Researcher: Let's open on the starting design. The target is an NADP-dependent oxidoreductase domain-containing protein from Mesangiospermae, and the sequence may be only one domain of it.

Target sequence: KYKKEISIWYCDFVPFHFAFGFLHFNFLFYTSEMDSPISFFQLNTGAKIPSVGLGTWQAAEGLVGNAVAAAVKFGYRHIDCAQIYGNEKEIGSVLKKLFEDGVVKREDMWITSKLWFVLHFYGSAGDIMCTDHAPEEVPAALDRTLKDLQLDYLDLYLIHWPVRMKHGSTGFAPENFLAPDIPSTWKAMEALFDSGKARAIGVSNFSSKKLGDLLEVARVPPAVNQVECHPCWQQDKLREFCKSKGVHLSGYSPLGSRGTTWLKGGDILENPILKEIAEKLGKTPAQVALRWGLQKGHSVLPKSTSESRIKENLDVFDWSIPEDLFAKFSEFHQARLIVGTFFANENYVYRTVEELWDGEI

The binder is an 85-residue minibinder.

Starting binder sequence: SRIERLLEEAYDVLENKVKGDPEMVIEIVNTLKKLYRKFPDEFNDEELRELMIEVLEKLIEVLEEMGDEENKKEVERVLEEVKGR

Here is the predicted structure of the unmutated complex.
């Protein structure tokens, strides 16, 4: 009746080089496999994405470079970028210096970015234009990101949202949206994959339905679907669908960042269940939320410009959440925080956020 | 005119759309910073300057509600420069 812990034994009379009895041996091997560091996930391309990446959303100009440098020096090998964040030039400058100084090699880094609408300011102040996801615009969008990041290739390039804006539109009016033509945009992404400029391609903010529809026509299947995923929005249905199709789910906002404080359920780190688990394990709520993601089988992208939090967020590999505490995650209230309200209006193909997510709201 | 339309649309998004889509707040921050950096003299026009001030002040309110102190400080700097024209 004695358990676990040491579990070698209490059959406990074995010589000490023989730390495992037959029955005890089976439990220890099983437990050891569940305690694996989960340092990478393998993608359908054969590549390995590091399981923890530094998110760079909201990282203000002047601060993101220091965060990237600190993260790489602490051992991060995955940086999650996007053109919309407006900070890729600063990130690129720091990456270049880290490579030149021999801190890390380019081939040992995983760099992700995302396709986005670009407002171009041409000539005079009256010449403002937005590009869209049209196939002819996609190569130029990647080239701009590669130039800013000072890279010859990305490890992963994502469609950021399943939307499209009219070429030549200006501003933020809902009338600027076109019905997305995801199959045609994906063909352009496939060409980037064929060229080697994007070594993996994927999507972000796709529901199970949208991902399934894409898979029906894709020559190169998306390697990743990057979505909001954390203890208060766990995505079990989408995770199961992604797994069944060989698509890796990557979780953004794994800590529910302050940028979502006005949304119901956004204060994840103050959740009493999460705090109780953290106290029992001698870890922080952030560390527990991140480790939960790894044990559920998805990568996590915590954002911080605080050096101590960047270091803290990487301390998730040499410990695990035991089954009895892991089971408590079924008790978290579930509410999507990042619903994409900008992309829903009565005159667009997604008249409501429910239509944007195909009911996965 | 195009700048005026852009500013009016940004204000509408800040008022009506951003609570479920905080990425759009950051997009607006970056758009307004880039706009001012590239065309600062457009804001010598009093009507356009006052509209830009109104939008920047709304953006600061939103960033404060988000708890985004880093971007709030950046926008406050732009606001001070615009006011000084």
């Amino acid at each position: 009746k004695y358990k676990k812990e040491i579990s070698i034994w209490y059959c406990d009379f074995v010589p000490f080089h023989f730390a495992f009895g037959f029955l005890h041996f089976n439990f220890l091997f099983y437990t050891s496999e569940m305690d694996s560091p989960i340092s990478f996930f393998q993608l359908n391309t054969g590549a390995k994405i590091p399981s923890v990446g530094l998110g760079t959303w909201q990282a203000a100009e002047g601060l993101v470079g220091n965060a990237v440098a600190a993260a790489v020096k602490f051992g991060y090998r995955h940086i999650d970028c996007a053109q919309i964040y407006g900070n890729e030039k600063e990130i690129g400058s720091v990456l270049k210096k880290l490579f030149e100084d021999g801190v890390v090699k380019r081939e040992d880094m995983w760099i992700t970015s995302k396709l986005w609408f670009v407002l171009h300011f041409y000539g005079s102040a009256g010449d403002i234009m937005c590009t869209d996801h049209a196939p002819e615009e996609v190569p130029a969008a990647l080239d701009r990101t590669l130039k800013d990041l000072q890279l010859d290739y990305l490890d992963l390039y994502l469609i950021h949202w399943p939307v499209r804006m009219k070429h030549g539109s200006t501003g933020f009016a809902p009338e600027n949206f076109l019905a997305p033509d995801i199959p045609s945009t994906w063909k352009a992404m496939e060409a980037l994959f064929d060229s080697g400029k994007a070594r993996a391609i994927g999507v972000s903010n796709f529901s199970s339905k949208k991902l399934g529809d894409l898979l029906e026509v894709a020559r190169v299947p998306p390697a990743v679907n990057q979505v909001e995923c954390h203890p208060c929005w766990q995505q079990d249905k989408l995770r199961e669908f992604c797994k069944s199709k060989g698509v890796h789910l990557s979780g953004y906002s794994p800590l529910g960042s302050r940028g979502t404080t006005w949304l119901k359920g956004g204060d994840i780190l103050e959740n009493p269940i999460l705090k109780e688990i953290a106290e029992k394990l001698g870890k922080t709520p952030a560390q527990v939320a991140l480790r939960w993601g790894l044990q559920k089988g998805h990568s996590v992208l915590p954002k911080s410009t605080s050096e101590s939090r960047i270091k803290e967020n990487l301390d998730v590999f040499d410990w695990s959440i035991p089954e009895d505490l892991f089971a408590k995650f079924s008790e978290f209230h579930q509410a999507r925080l990042i619903v994409g309200t900008f992309f829903a209006n009565e005159n667009y193909v997604y008249r409501t956020v429910e239509e944007l997510w195909d009911g996965e709201i | 005119s195009r700048i005026e339309r852009l500013l009016e649309e940004a204000y509408d998004v800040l008022e009506n759309k951003v609570k479920g889509d905080p990425e759009m707040v950051i997009e607006i921050v970056n758009t307004l910073k880039k706009l001012y950096r590239k065309f600062p003299d457009e804001f010598n026009d009093e009507e356009l300057r006052e509209l830009m001030i109104e939008v920047l002040e709304k953006l600061i309110e939103v960033l404060e509600e988000m708890g985004d102190e880093e971007n709030k400080k950046e926008v406050e700097r732009v606001l001070e420069e615009v006011k000084g024209r």

How does it sit?

Modeller: Mostly through its first two helices. On helix 1, the binder's L6, A10 and V13 lie against the target's F172, and V13 also reaches F342. On helix 2, M24 touches the same two phenylalanines, while K34, L35 and K38 cover the target's F121. Polar contacts surround this greasy centre: binder E23 hydrogen-bonds to target H160 and W161, and N30 to the backbone of Y85. The loop between the helices runs along target V339 to F342, and the last helices reach Q58, A60 and W262. All of this, structures and binding outcomes alike, is computed; nothing here has been measured.

Researcher: So if I introduce E23H and M66L, on helices 2 and 4, does binding go down?

Modeller: Yes, the predicted binding drops. E23 starts with hydrogen bonds to target H160 and W161 and contact with W57. H23 keeps W57 and touches W161, but both hydrogen bonds go. L66 still rests on W262, as M66 does. The lost polar contacts probably matter, though the swaps are tested together. The parent sequence stays as it is.

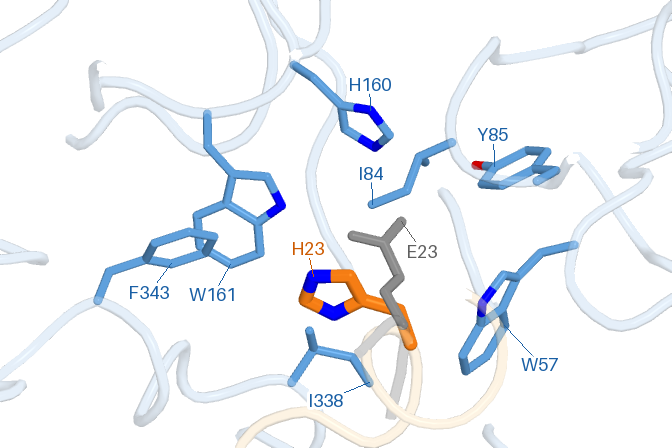
Close-up of E23H, with the old side chain in gray, the new one in orange and target residues, including W57, H160 and W161, in blue. These views use one predicted model apiece and draw its polar contacts as dashes; only those that persist from model to model count as bonds in the text.

Researcher: Characterise the binding outcome of R5Y with D68L, one on helix 1 and one in the loop before helix 5.

Modeller: Impaired binding, by prediction. D68 hydrogen-bonds to the target's Q58; L68 only lies against it, and neighbouring N71 loses its own bond to the Q58 backbone. Y5 gains contact with T170. A likely reason for the drop is that leucine cannot answer a polar glutamine, but R5Y may contribute. Neither swap is kept.

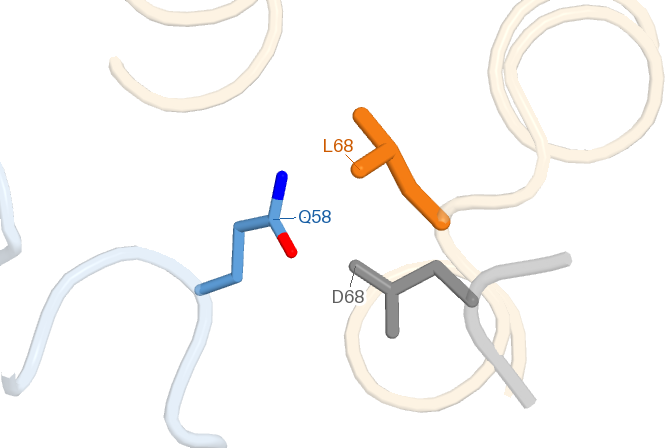
Close-up of D68L beside target residue Q58.

Researcher: Is the K19E, D21S and E27F variant predicted to strengthen or weaken binding to the target? The first two are in the loop between helices 1 and 2, the third on helix 2.

Modeller: Predicted to strengthen it. E27 lies against target I84 and F172, and F27 touches both and adds F117. An aromatic ring plausibly suits that greasy patch better than a charge. In the loop, E19 keeps W262 and gains a backbone hydrogen bond to T341, while S21 bonds to the backbone of T341 and F342 but gives up G340. The three swaps can't be ranked against each other. All three carry forward into a new parent sequence.

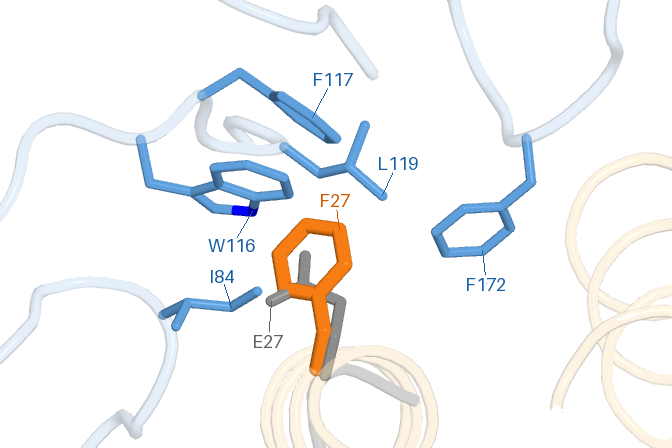
Close-up of E27F among target residues I84, W116, F117, L119 and F172.

Researcher: So if I introduce M24R, F27I and N30D into that new parent, all on helix 2, does binding go down?

Modeller: Yes, and the predicted drop is large. The model no longer places the binder with confidence, so only the old contacts can be read: M24 on F172 and F342, F27 on I84, F117 and F172, and N30 bonded to the Y85 backbone. Putting a charge between two phenylalanines is a plausible cause, but the swaps aren't separated. The parent sequence stands.

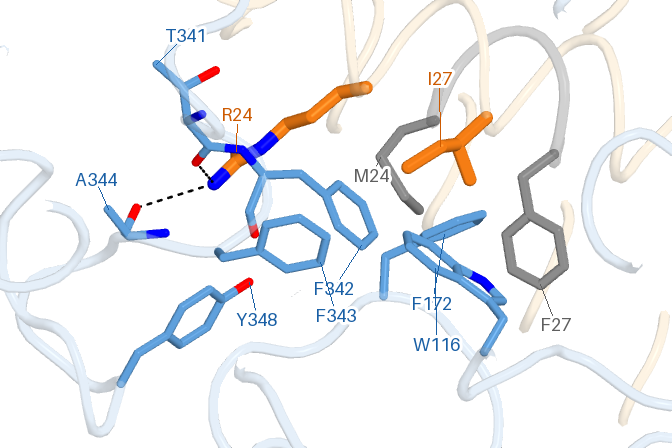
Close-up of M24R and F27I, with target residues including W116, F172 and F342.

Researcher: Characterise the binding outcome of E23K, M24Q and N30D, again on helix 2.

Modeller: Severely impaired binding, as modelled, and again without a trustworthy placement. K23 reverses the charge of the residue that bonds to H160 and W161, Q24 puts a polar group where M24 meets F172 and F342, and D30 replaces the asparagine at the Y85 backbone. Any of these could hurt, and nothing here isolates one. The parent sequence is unchanged.

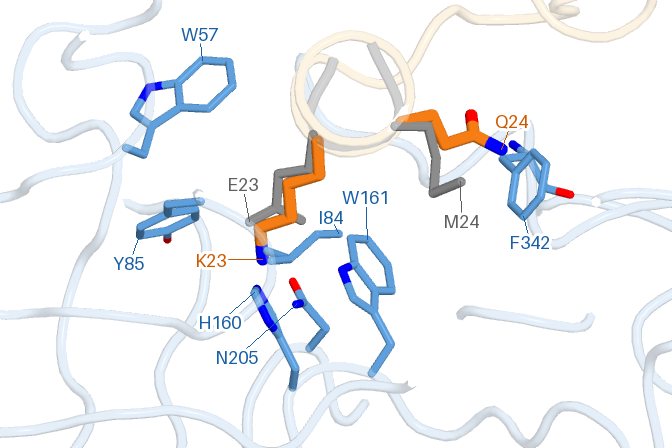
Close-up of E23K and M24Q, the variant laid onto the earlier design's pose, near target residues including W57, H160, W161 and F342.

Researcher: Is the F27Y, K34I and E42D variant predicted to strengthen or weaken binding? That's two swaps on helix 2 and one on helix 3.

Modeller: Neither; predicted binding stays about the same. Y27 keeps I84 and F172, trades its packing on F117 for W116, and hydrogen-bonds to the backbone of F117 and L119. It is still aromatic, which may be why little changes. I34 stays on F121, and D42 almost loses A125. With no gain, the parent sequence keeps F27, K34 and E42.

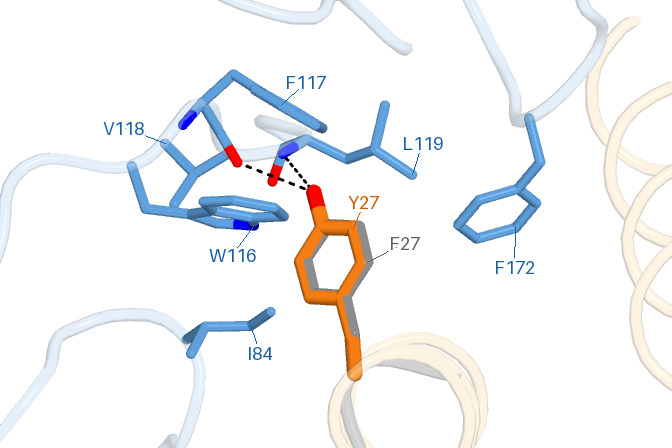
Close-up of F27Y among target residues I84, W116, F117, V118, L119 and F172.

Researcher: So if I introduce E9R on helix 1 and V62I on helix 4, does binding go down?

Modeller: No, it is predicted to hold steady. E9 bonds to the F172 backbone and touches F172 and A173. R9 keeps A173 and forms a salt bridge with the target's E175, so one polar contact seems to pay for another. I62, like V62, sits at the edge of W262. Neither swap is carried forward.

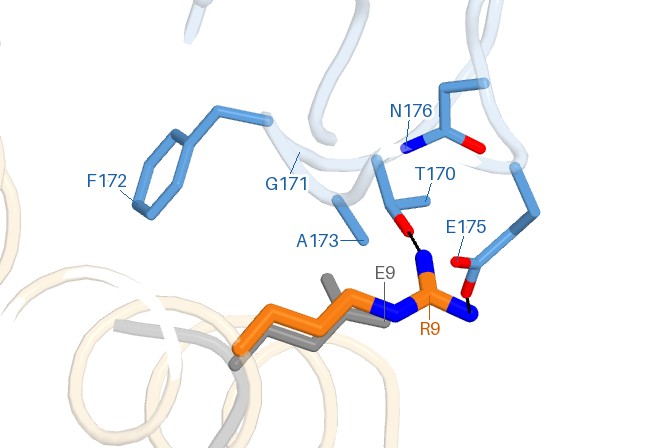
Close-up of E9R near target residues including F172, A173 and E175.

Researcher: Characterise the binding outcome of V29K, on helix 2, with E65R, on helix 4.

Modeller: Improved binding, by prediction. The contacts don't explain it. Position 29 has no steady contact with the target before or after. R65 keeps a backbone hydrogen bond to T261 but loses the packing E65 has on W262. Both swaps join the parent sequence, and the credit can't be divided.

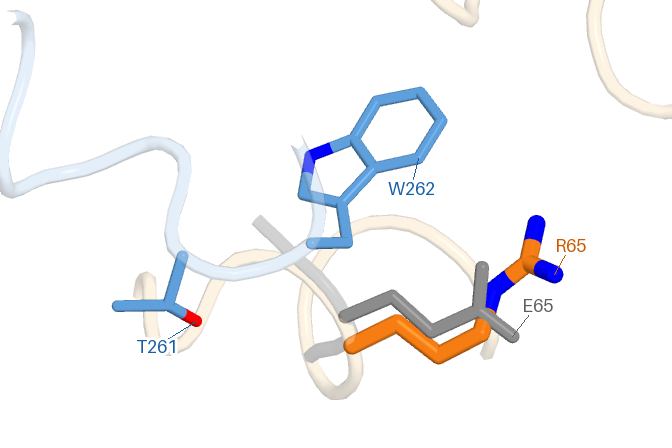
Close-up of E65R beside target residues T261 and W262.

Researcher: Is the M24R, L35F and E70K variant of this updated parent predicted to strengthen or weaken binding? The first two are on helix 2, the last on helix 5.

Modeller: Predicted to weaken it, by a lot. The binder shifts on the target. R24 still touches F342 and bonds to the backbone of F172 and F342, but M24's packing on F172 is gone. F35 stays on F121 and adds A125, while K70 leaves L63 for T261. Arginine's charge fits this greasy spot poorly, I'd infer, though the other swaps may share the blame. The parent sequence remains.

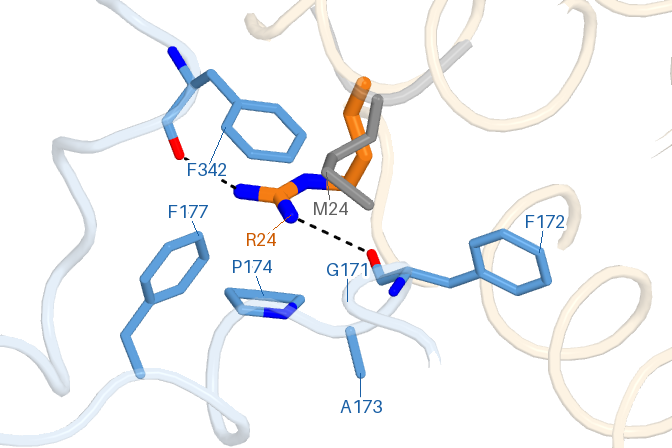
Close-up of M24R, the old binder laid onto the new pose, with target residues including F172, P174 and F342.

Researcher: So if I introduce A10K, mid-helix 1, and P22V, at the start of helix 2, does binding go down?

Modeller: Yes, the predicted fall is large, and the binder's placement becomes unreliable. A10 is a small residue against target F172, and P22 rests on W57 and I338. A long, charged lysine in place of A10 probably fits badly, but P22V is not tested apart from it. Both swaps are dropped.

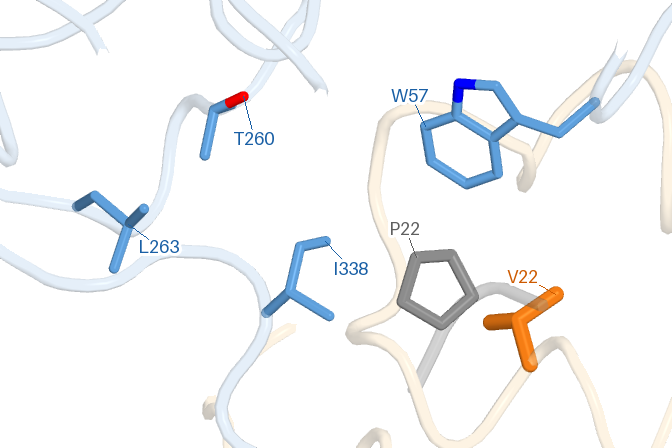
Close-up of P22V near target residues W57, T260, L263 and I338.

Researcher: Characterise the binding outcome of V18W, G20M and N30F, the first two in the loop between helices 1 and 2, the third on helix 2.

Modeller: Impaired binding, as predicted. W18 stays on W262. M20 touches T341, but G20's backbone pairing with V339 and G340 is lost. F30 lies against G86 and no longer bonds to the Y85 backbone, since phenylalanine has no polar group to do it. That may be part of the cost, but the three are not separated. The parent sequence holds.

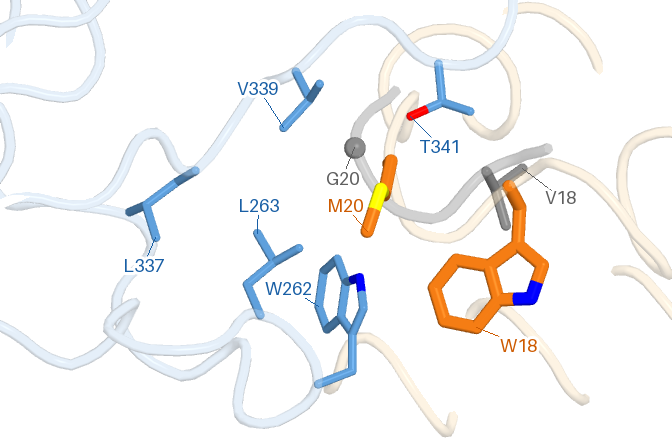
Close-up of V18W and G20M near target residues W262, L263, L337, V339 and T341.

Researcher: Is the V18M, M24F and F39N variant predicted to strengthen or weaken binding? Position 39 is in the loop after helix 2.

Modeller: Predicted to weaken it. M18 keeps W262. F24 holds F342 but swaps F172 for W116. F39 covers F121, S124 and A125, whereas N39 only grazes F121 and G123. Losing a large greasy side chain there is a likely cost, with M24F a possible partner in it. None of the three is kept.

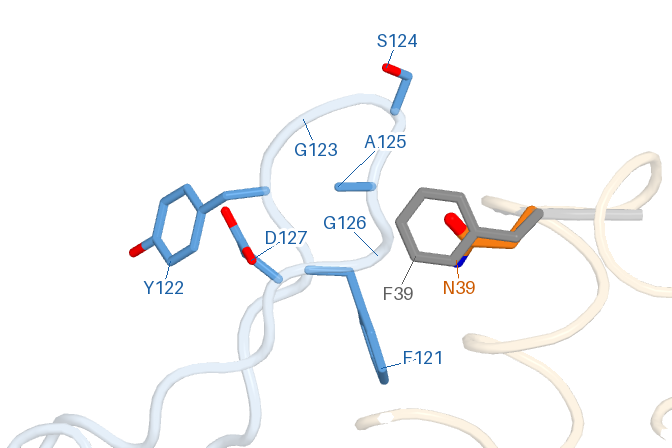
Close-up of F39N near target residues including F121, S124 and A125.

Researcher: So if I introduce R2K, at the start of helix 1, and E70D, on helix 5, does binding go down?

Modeller: No, predicted binding holds steady. K2 loses the hydrogen bond to the G126 backbone but still touches G126 and adds T170. D70 stays on L63. Both swaps preserve charge, which may be why they are tolerated. The parent sequence is left alone.

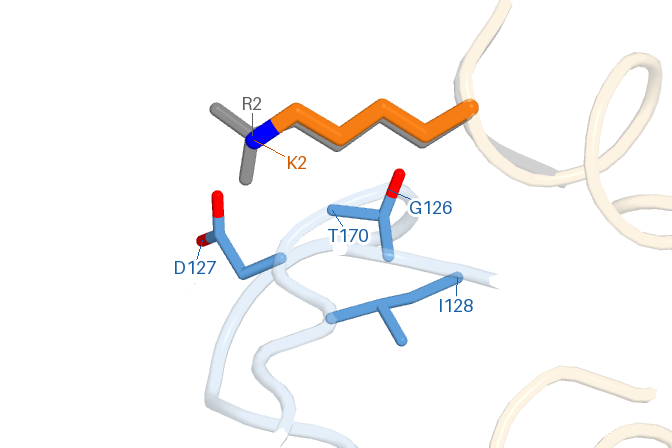
Close-up of R2K near target residues G126, D127, I128 and T170.

Researcher: Which sequence is the overall best, then?

Modeller: The one carrying K19E, D21S, E27F, V29K and E65R, which is predicted to bind better than the starting design.

Final binder sequence: SRIERLLEEAYDVLENKVEGSPEMVIFIKNTLKKLYRKFPDEFNDEELRELMIEVLEKLIEVLERMGDEENKKEVERVLEEVKGR

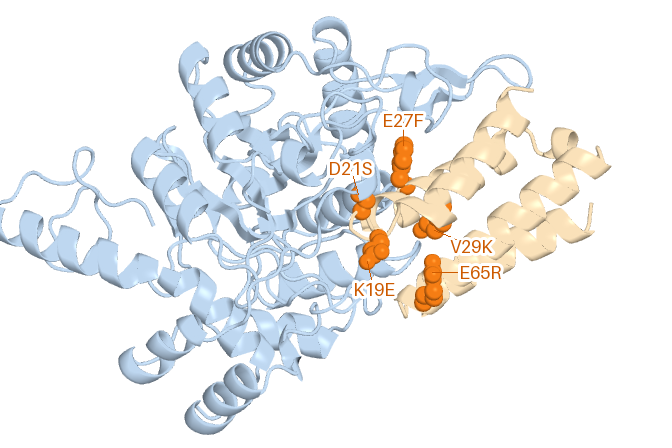
The whole final complex, target in pale blue and binder in pale orange, with the side chains that differ from the start shown as orange spheres.

Researcher: What does this target want from a binder?

Modeller: The predictions favor a greasy centre with polar contacts around it. Position 27 wants an aromatic: F27 arrives with a gain and Y27 matches it, while I27 appears only in a variant that fails badly. At position 24, keep methionine against F172 and F342; every variant with arginine, glutamine or phenylalanine there does worse, though always alongside other swaps. Keep A10 small and F39 large and greasy, with the same caution.

Around that centre, E23 looks best left acidic for H160 and W161, N30 left as asparagine for the Y85 backbone, and D68 left polar for Q58. G20 is worth keeping for its backbone pairing with V339 and G340. Positions 2 and 9 are more forgiving: R2K and E9R each cost little. What to avoid, above all, is charge facing F172 and F342. The gain that comes with V29K and E65R is worth keeping, but it offers no clear contact lesson.